Researcher: The target is 4-carboxymuconolactone decarboxylase from Mycobacteriales: MSDDSRFGDAVQAGLRVRREVMGDEFVDRALARTEGTASQVMQEFVTEHAWDAVWNRPGLDRRSRSLVNLGMLIALRAHGELRGHVRGALRNGLTREEIVEVVVQATAYCGAPAGLSAMTVVQEVFDETD

The starting design is a 77-residue minibinder: FELTPEEVRRWGATLVSVARTVRPETAARMMEWLGGELVAQYPEAFQKAFGISEEEVERVKRFSPEELLAFFERNAQ

Here is the predicted structure of the unmutated complex.
């Protein structure tokens, strides 16, 4: 496990949430990928402002936040992030059925290309966990 | 947004693969919204992908979700 104490307090708080939702290996790879690069500052910003500031809010539970996030990532065609969040959704107890239903709903609102593209990512993740 | 026949076959195979991992009612809803849209929005690519006539595509557009899944199972290999 990497040493999160090297980060400021808000980033550390965000990393705890991120590790709980996405898993330690995912977070360690994300941190390692950007360490020492120009992207490190954006990684820390996202950790603080999404993971600490939003995911910890009591108004929606983590399961519900994951469902909302999947829908947005499908609409944005953000497939790298979508792949990680499909894995996180499964880790946090969302079923394959629920993830498929998100794609169905996104298809109705965002169009078939968005939904079909997202389903390719979903299949790839499901194949990894079979 | 254009699809090649190869892309249509691949998405058909993807839908079959996912359908095997979920309950039948979820598979049916997925086929209705994604499979149905594939044939409805991209009928020419669908014809070329599966070697079927325009008349046959019009019949496939009217398939139930279960019939469409069976179609992909037979043809998207």
């Amino acid at each position: 496990m990497s040493d999160d104490s090297r980060f400021g307090d808000a980033v550390q708080a965000g990393l705890r949430v991120r590790r709980e939702v996405m898993g330690d290996e995912f977070v360690d790879r994300a941190l390692a990928r950007t360490e020492g690069t120009a992207s490190q500052v954006m990684q820390e910003f996202v950790t603080e402002h999404a993971w600490d500031a939003v995911w910890n809010r009591p108004g929606l539970d983590r399961r519900s936040r994951s469902l909302v996030n999947l829908g947005m990532l499908i609409a944005l065609r953000a497939h790298g992030e979508l792949r990680g969040h499909v894995r996180g959704a499964l880790r946090n107890g969302l079923t394959r059925e629920e993830i498929v239903e998100v794609v169905v709903q996104a298809t109705a609102y965002c169009g078939a290309p968005a939904g079909l593209s997202a389903m390719t990512v979903v299949q790839e993740v499901f194949d990894e966990t079979d | 947004f254009e699809l090649t026949p190869e892309e249509v076959r691949r998405w058909g195979a993807t839908l079959v693969s996912v359908a095997r991992t979920v309950r039948p009612e979820t598979a049916a809803r997925m086929m209705e919204w994604l499979g149905g849209e594939l044939v409805a929005q991209y009928p020419e690519a669908f014809q070329k992908a599966f070697g079927i006539s325009e008349e046959e595509v019009e019949r496939v557009k009217r398939f139930s979700p279960e019939e469409l899944l069976a179609f992909f199972e037979r043809n998207a290999q």

Where is the site?

Modeller: It is mostly helical, running from target R96 to D127, with loop residue R77 alongside. It mixes hydrophobic residues such as V104, L116 and M119 with polar ones such as E97, E101 and Q123. All structures and outcomes here are computed predictions, untested by experiment.

Researcher: The starting design has no reliable pose, so the contacts of its T26, in helix 2, are unknown. Does T26I improve binding?

Modeller: No, predicted binding declines. The mutant cannot be placed reliably either, so no contacts explain why.

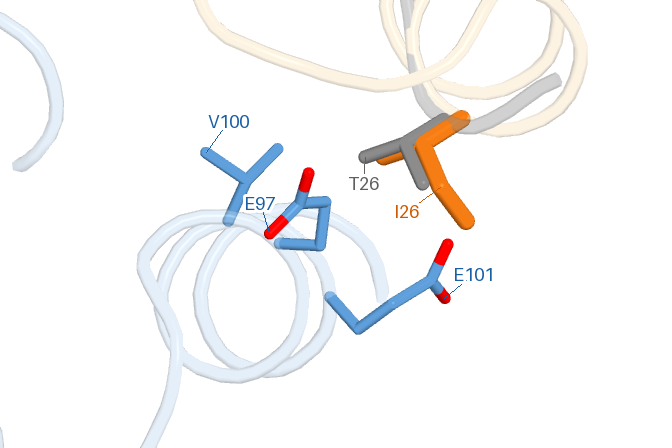
T26I near target E97, V100 and E101, with the old side chain gray, the new one orange and target residues blue. Throughout, dashed lines are the polar contacts of just the one model drawn; the description keeps to bonds found in a majority of the models.

Researcher: Binder R29, also in helix 2, likewise has no known partners. Does R29P hold on as well as the start?

Modeller: Yes, about as well in the prediction, and the pose stays uncertain. Proline usually strains a helix, but there may be little binding to lose.

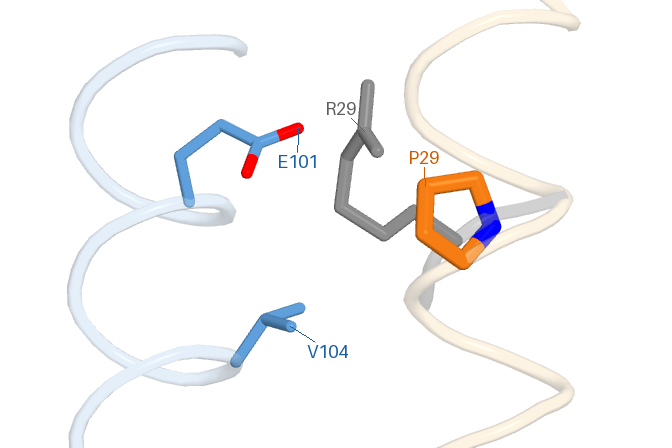
R29P beside target E101 and V104.

Researcher: Rate W33V, at another helix 2 position with unknown contacts.

Modeller: Beneficial, the predictions say, and it becomes the current lead. A pose emerges with V33 against target V104 and T107. The smaller hydrophobic side chain probably fits where tryptophan is too bulky.

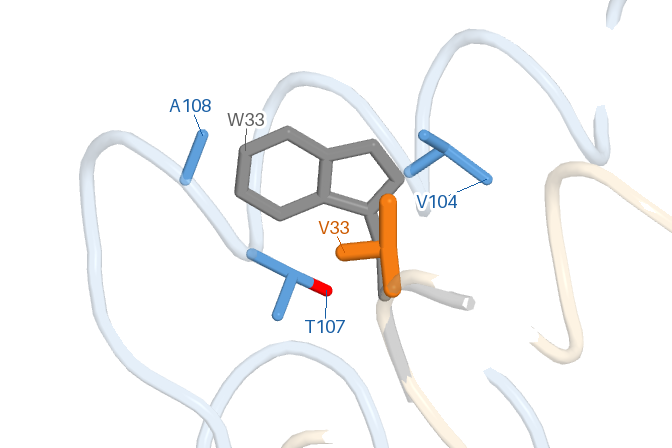
W33V with target V104, T107 and A108.

Researcher: Binder loop residue V22 rests against target R96 and E97. Could V22N cost some grip?

Modeller: Yes, the predicted grip loosens sharply, leaving no dependable pose. Valine may cover the nonpolar stems of those charged side chains, a job that suits asparagine poorly.

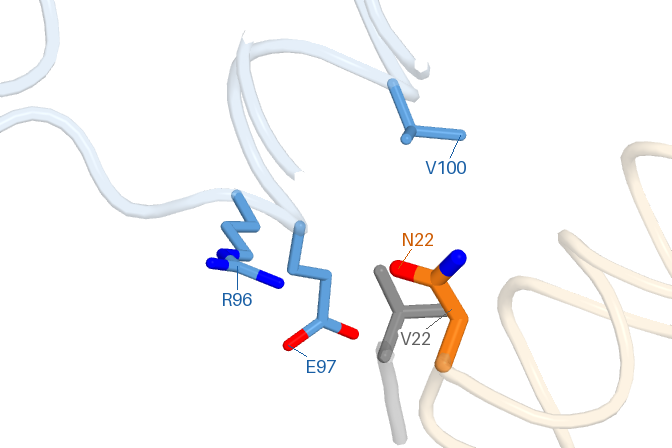
V22N near target R96, E97 and V100.

Researcher: In binder helix 1, L15 touches target L116, while binder R29 forms a salt bridge with target E101 and touches V104. Does L15F+R29E improve on the current lead?

Modeller: No, modelled binding declines and the pose becomes uncertain. Phenylalanine could crowd L116, or glutamate could repel E101, but this pair cannot separate the two.

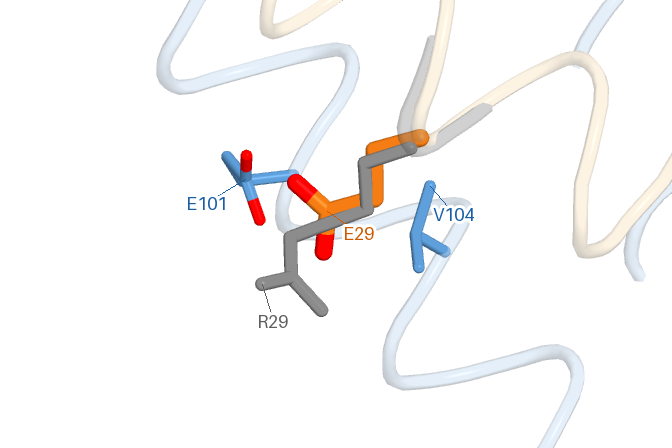
The R29E mutation beside target E101 and V104.

Researcher: L34, in binder helix 2, nestles among target V104, T107, L116 and M119. Does L34S hold on as well?

Modeller: No, it is predicted to hold on less well, with no clear placement. Small, polar serine probably leaves that largely hydrophobic patch unfilled.

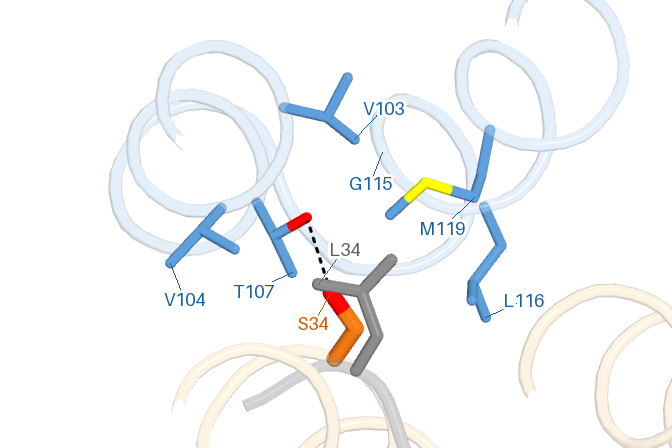
L34S among target V104, T107, L116 and M119.

Researcher: T14, in binder helix 1, contacts target M119 and hydrogen-bonds to Q123. Rate T14L.

Modeller: Most likely harmful: computed binding weakens and the pose is unreliable. Leucine may be too large for the space.

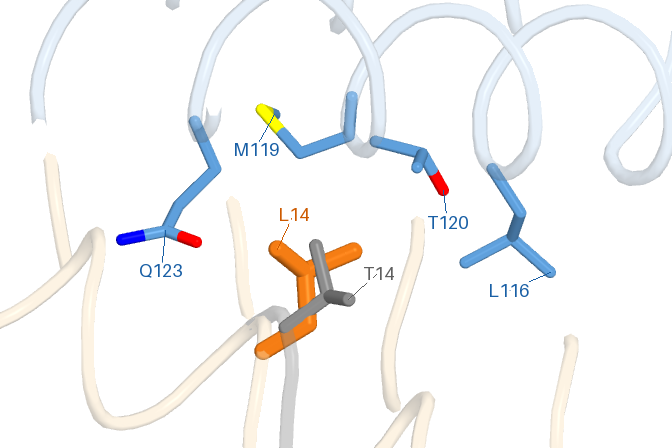
T14L near target M119, T120 and Q123.

Researcher: Could T14R, replacing the same contacts with target M119 and Q123, cost some grip?

Modeller: Yes, the modelled grip loosens, again without a trustworthy pose. Arginine is long as well as charged, consistent with a size limit here.

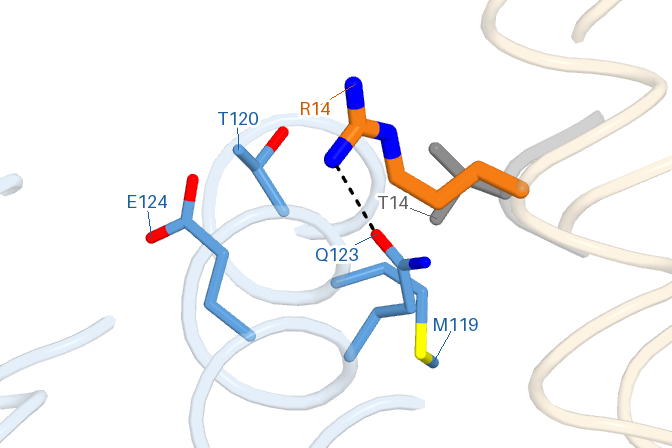
T14R near target M119, Q123 and E124.

Researcher: Binder T21, in helix 1, touches target R96. Binder loop residue R23 lies against target E97 and hydrogen-bonds to it through the backbone. Does T21Q+R23D improve binding?

Modeller: Yes, predicted binding improves greatly, and both join W33V in the current lead. Q21 reaches target F126 and hydrogen-bonds to D127. D23 keeps the backbone bond despite sharing E97's negative charge. Glutamine's longer reach may explain the gain, but neither mutation is tried alone.

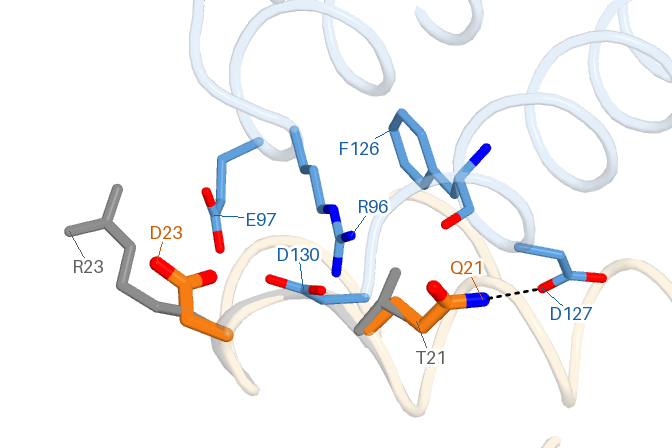
T21Q+R23D with target R96, E97, F126 and D127.

Researcher: Binder R29 still has its salt bridge to target E101. Does R29E alone hold on as well?

Modeller: Yes, about as well by prediction, although E29 puts like charges together. The salt bridge seems dispensable in this lead, perhaps because water screens the charges.

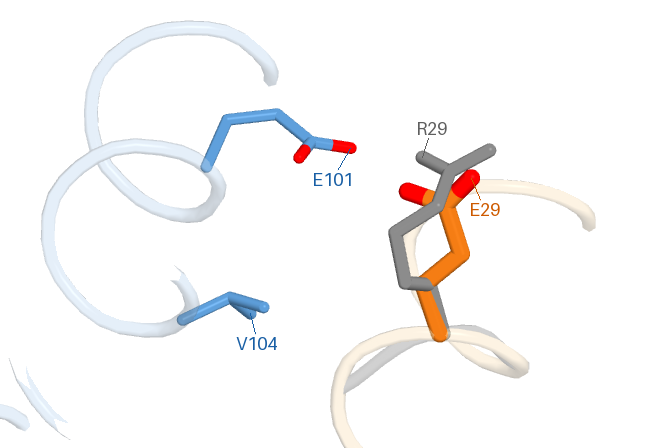
R29E with target E101 and V104.

Researcher: W11, in binder helix 1, covers target P113, L116 and S117. Rate W11V.

Modeller: Most likely neutral for predicted binding, so the lead stands. V11 only grazes target L116 and binder L15 loses it, while binder F1 picks up target P113. The large ring appears unnecessary.

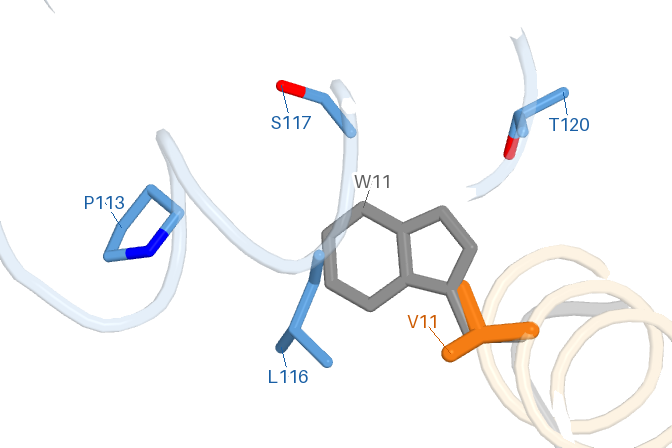
W11V near target P113, L116 and S117.

Researcher: Binder V18, in helix 1, sits against target M119 and Q123, and Q41, in binder helix 2, just brushes target A112. Could V18T+Q41I cost some grip?

Modeller: Yes, the computed grip loosens. T18 keeps only M119, and I41 remains peripheral. Binder Q21 gains a hydrogen bond to target D130, but binder T14 loses its bond to Q123, and W11 leaves target S117. Added polarity at 18 is a plausible cause, though Q41I may contribute.

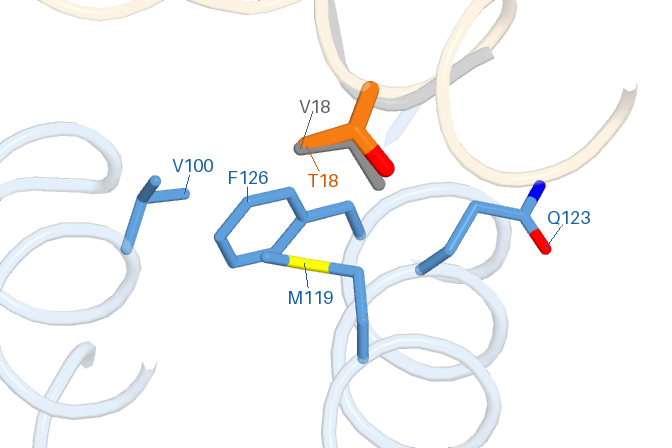
The V18T mutation near target M119, Q123 and F126.

Researcher: S17, in binder helix 1, hydrogen-bonds to target Q123, while binder L34 contacts target V104, T107, L116 and M119. Does S17N+L34G improve binding?

Modeller: No, predicted binding declines steeply and no reliable pose remains. Glycine removes the hydrophobic side chain and may loosen the helix, while asparagine may fit poorly beside Q123. Either could be responsible.

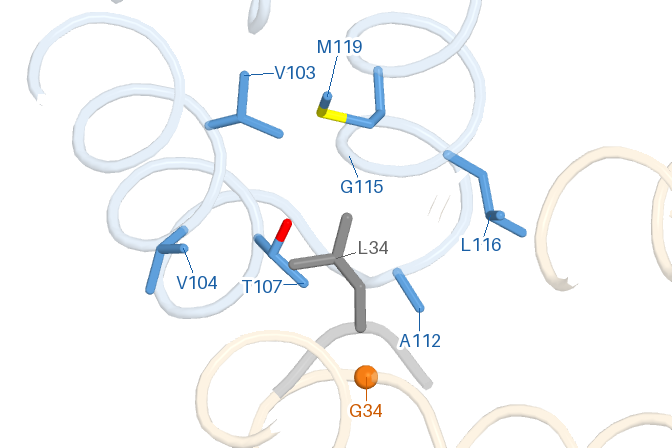
The L34G mutation among target V104, T107, L116 and M119.

Researcher: With binder L34 on that same patch, does the current lead hold on as well with L34S?

Modeller: No, it too is expected to hold on less well. A pose survives, with S34 only skimming target V104, T107 and M119. Binder F1, L15 and M30 gain contacts with target P113, M119 and V104 respectively, apparently too little to replace leucine's packing.

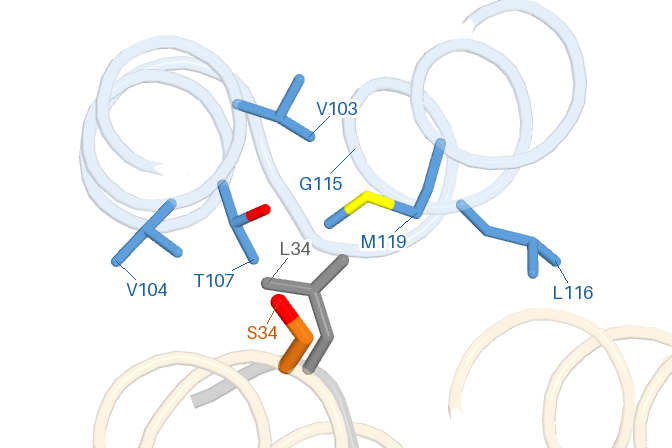
L34S with target V104, T107, L116 and M119.

Researcher: Binder S17 bonds to target Q123, and its neighbour V18 touches target M119 and Q123. Rate S17N+V18Y.

Modeller: Very harmful, by prediction, with no credible pose. Tyrosine may overfill valine's space, but both mutants containing S17N fall steeply, so asparagine could also be at fault.

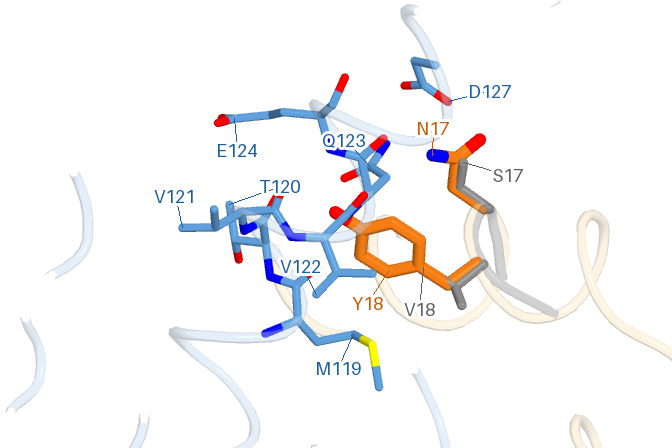
S17N+V18Y laid onto the earlier design's pose, near target M119, T120 and Q123.

Researcher: Binder T14 still touches target M119 and bonds to Q123. Could T14V cost some grip?

Modeller: No, the predicted grip stays about the same, and the lead keeps T14. V14 contacts target M119, T120 and Q123, though neither it nor binder S17 hydrogen-bonds to Q123. Set beside leucine and arginine, this suggests that compact shape matters more than the hydroxyl.

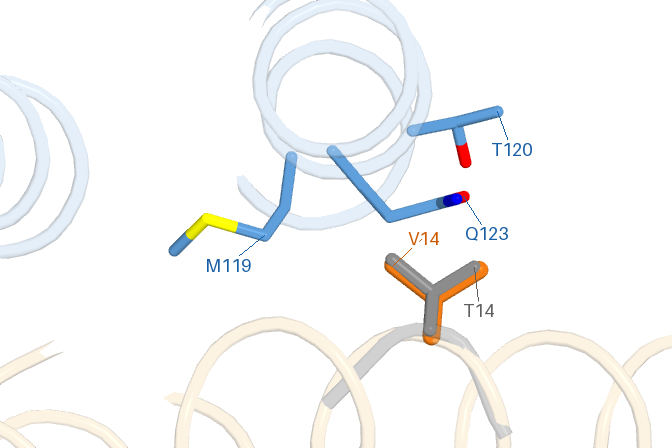
T14V beside target M119, T120 and Q123.

Researcher: Binder W11 lies across target P113, L116 and S117. Does W11H improve on the current lead?

Modeller: Yes, modelled binding improves, and the mutation is kept. H11 touches only target L116, which binder L15 and L38 no longer contact. A smaller, more polar ring may suit this spot, but the contacts do not explain the gain.

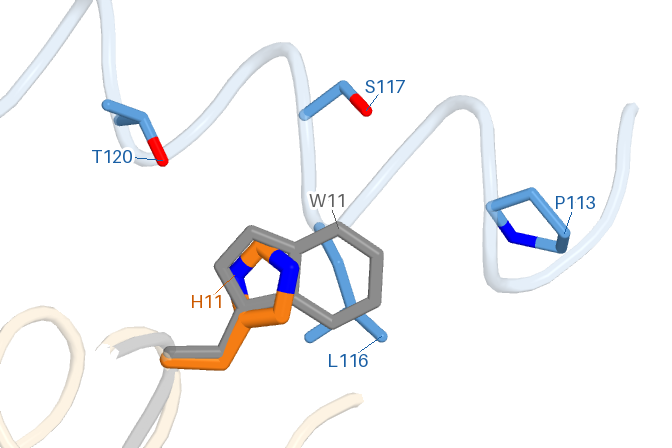
W11H near target P113, L116 and S117.

Researcher: Which design ranks highest overall?

Modeller: W11H+T21Q+R23D+W33V, with a confidently modelled interface and far better predicted binding than the start: FELTPEEVRRHGATLVSVARQVDPETAARMMEVLGGELVAQYPEAFQKAFGISEEEVERVKRFSPEELLAFFERNAQ

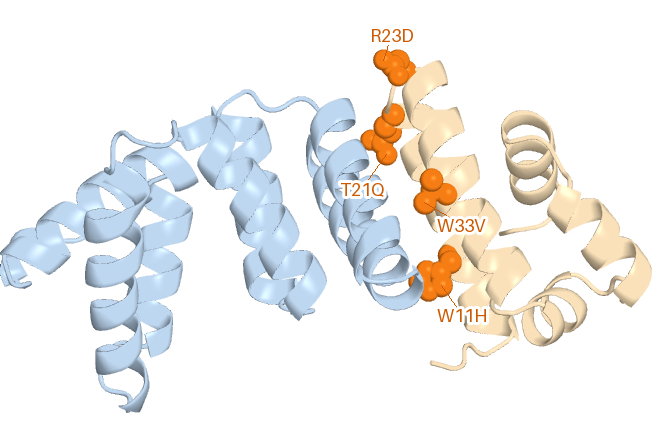
The whole final complex, target pale blue and binder pale orange, with side chains that differ from the start as orange spheres.

Researcher: What does this target want from a binder?

Modeller: The predictions favor hydrophobic packing from binder helix 2: valine at 33 against target V104 and T107, and leucine at 34 reaching L116 and M119 as well. Facing target M119 and Q123, they favor compact threonine or valine at binder 14, and probably S17 and V18, which are changed only in pairs. Near target R96 and E97, they favor nonpolar V22 flanked by Q21 and D23 together. At binder 11, histidine outranks tryptophan and valine, while the charge at 29 appears flexible.

They argue against bulky side chains at 14 and 33, small or polar ones at 34, and asparagine at 22.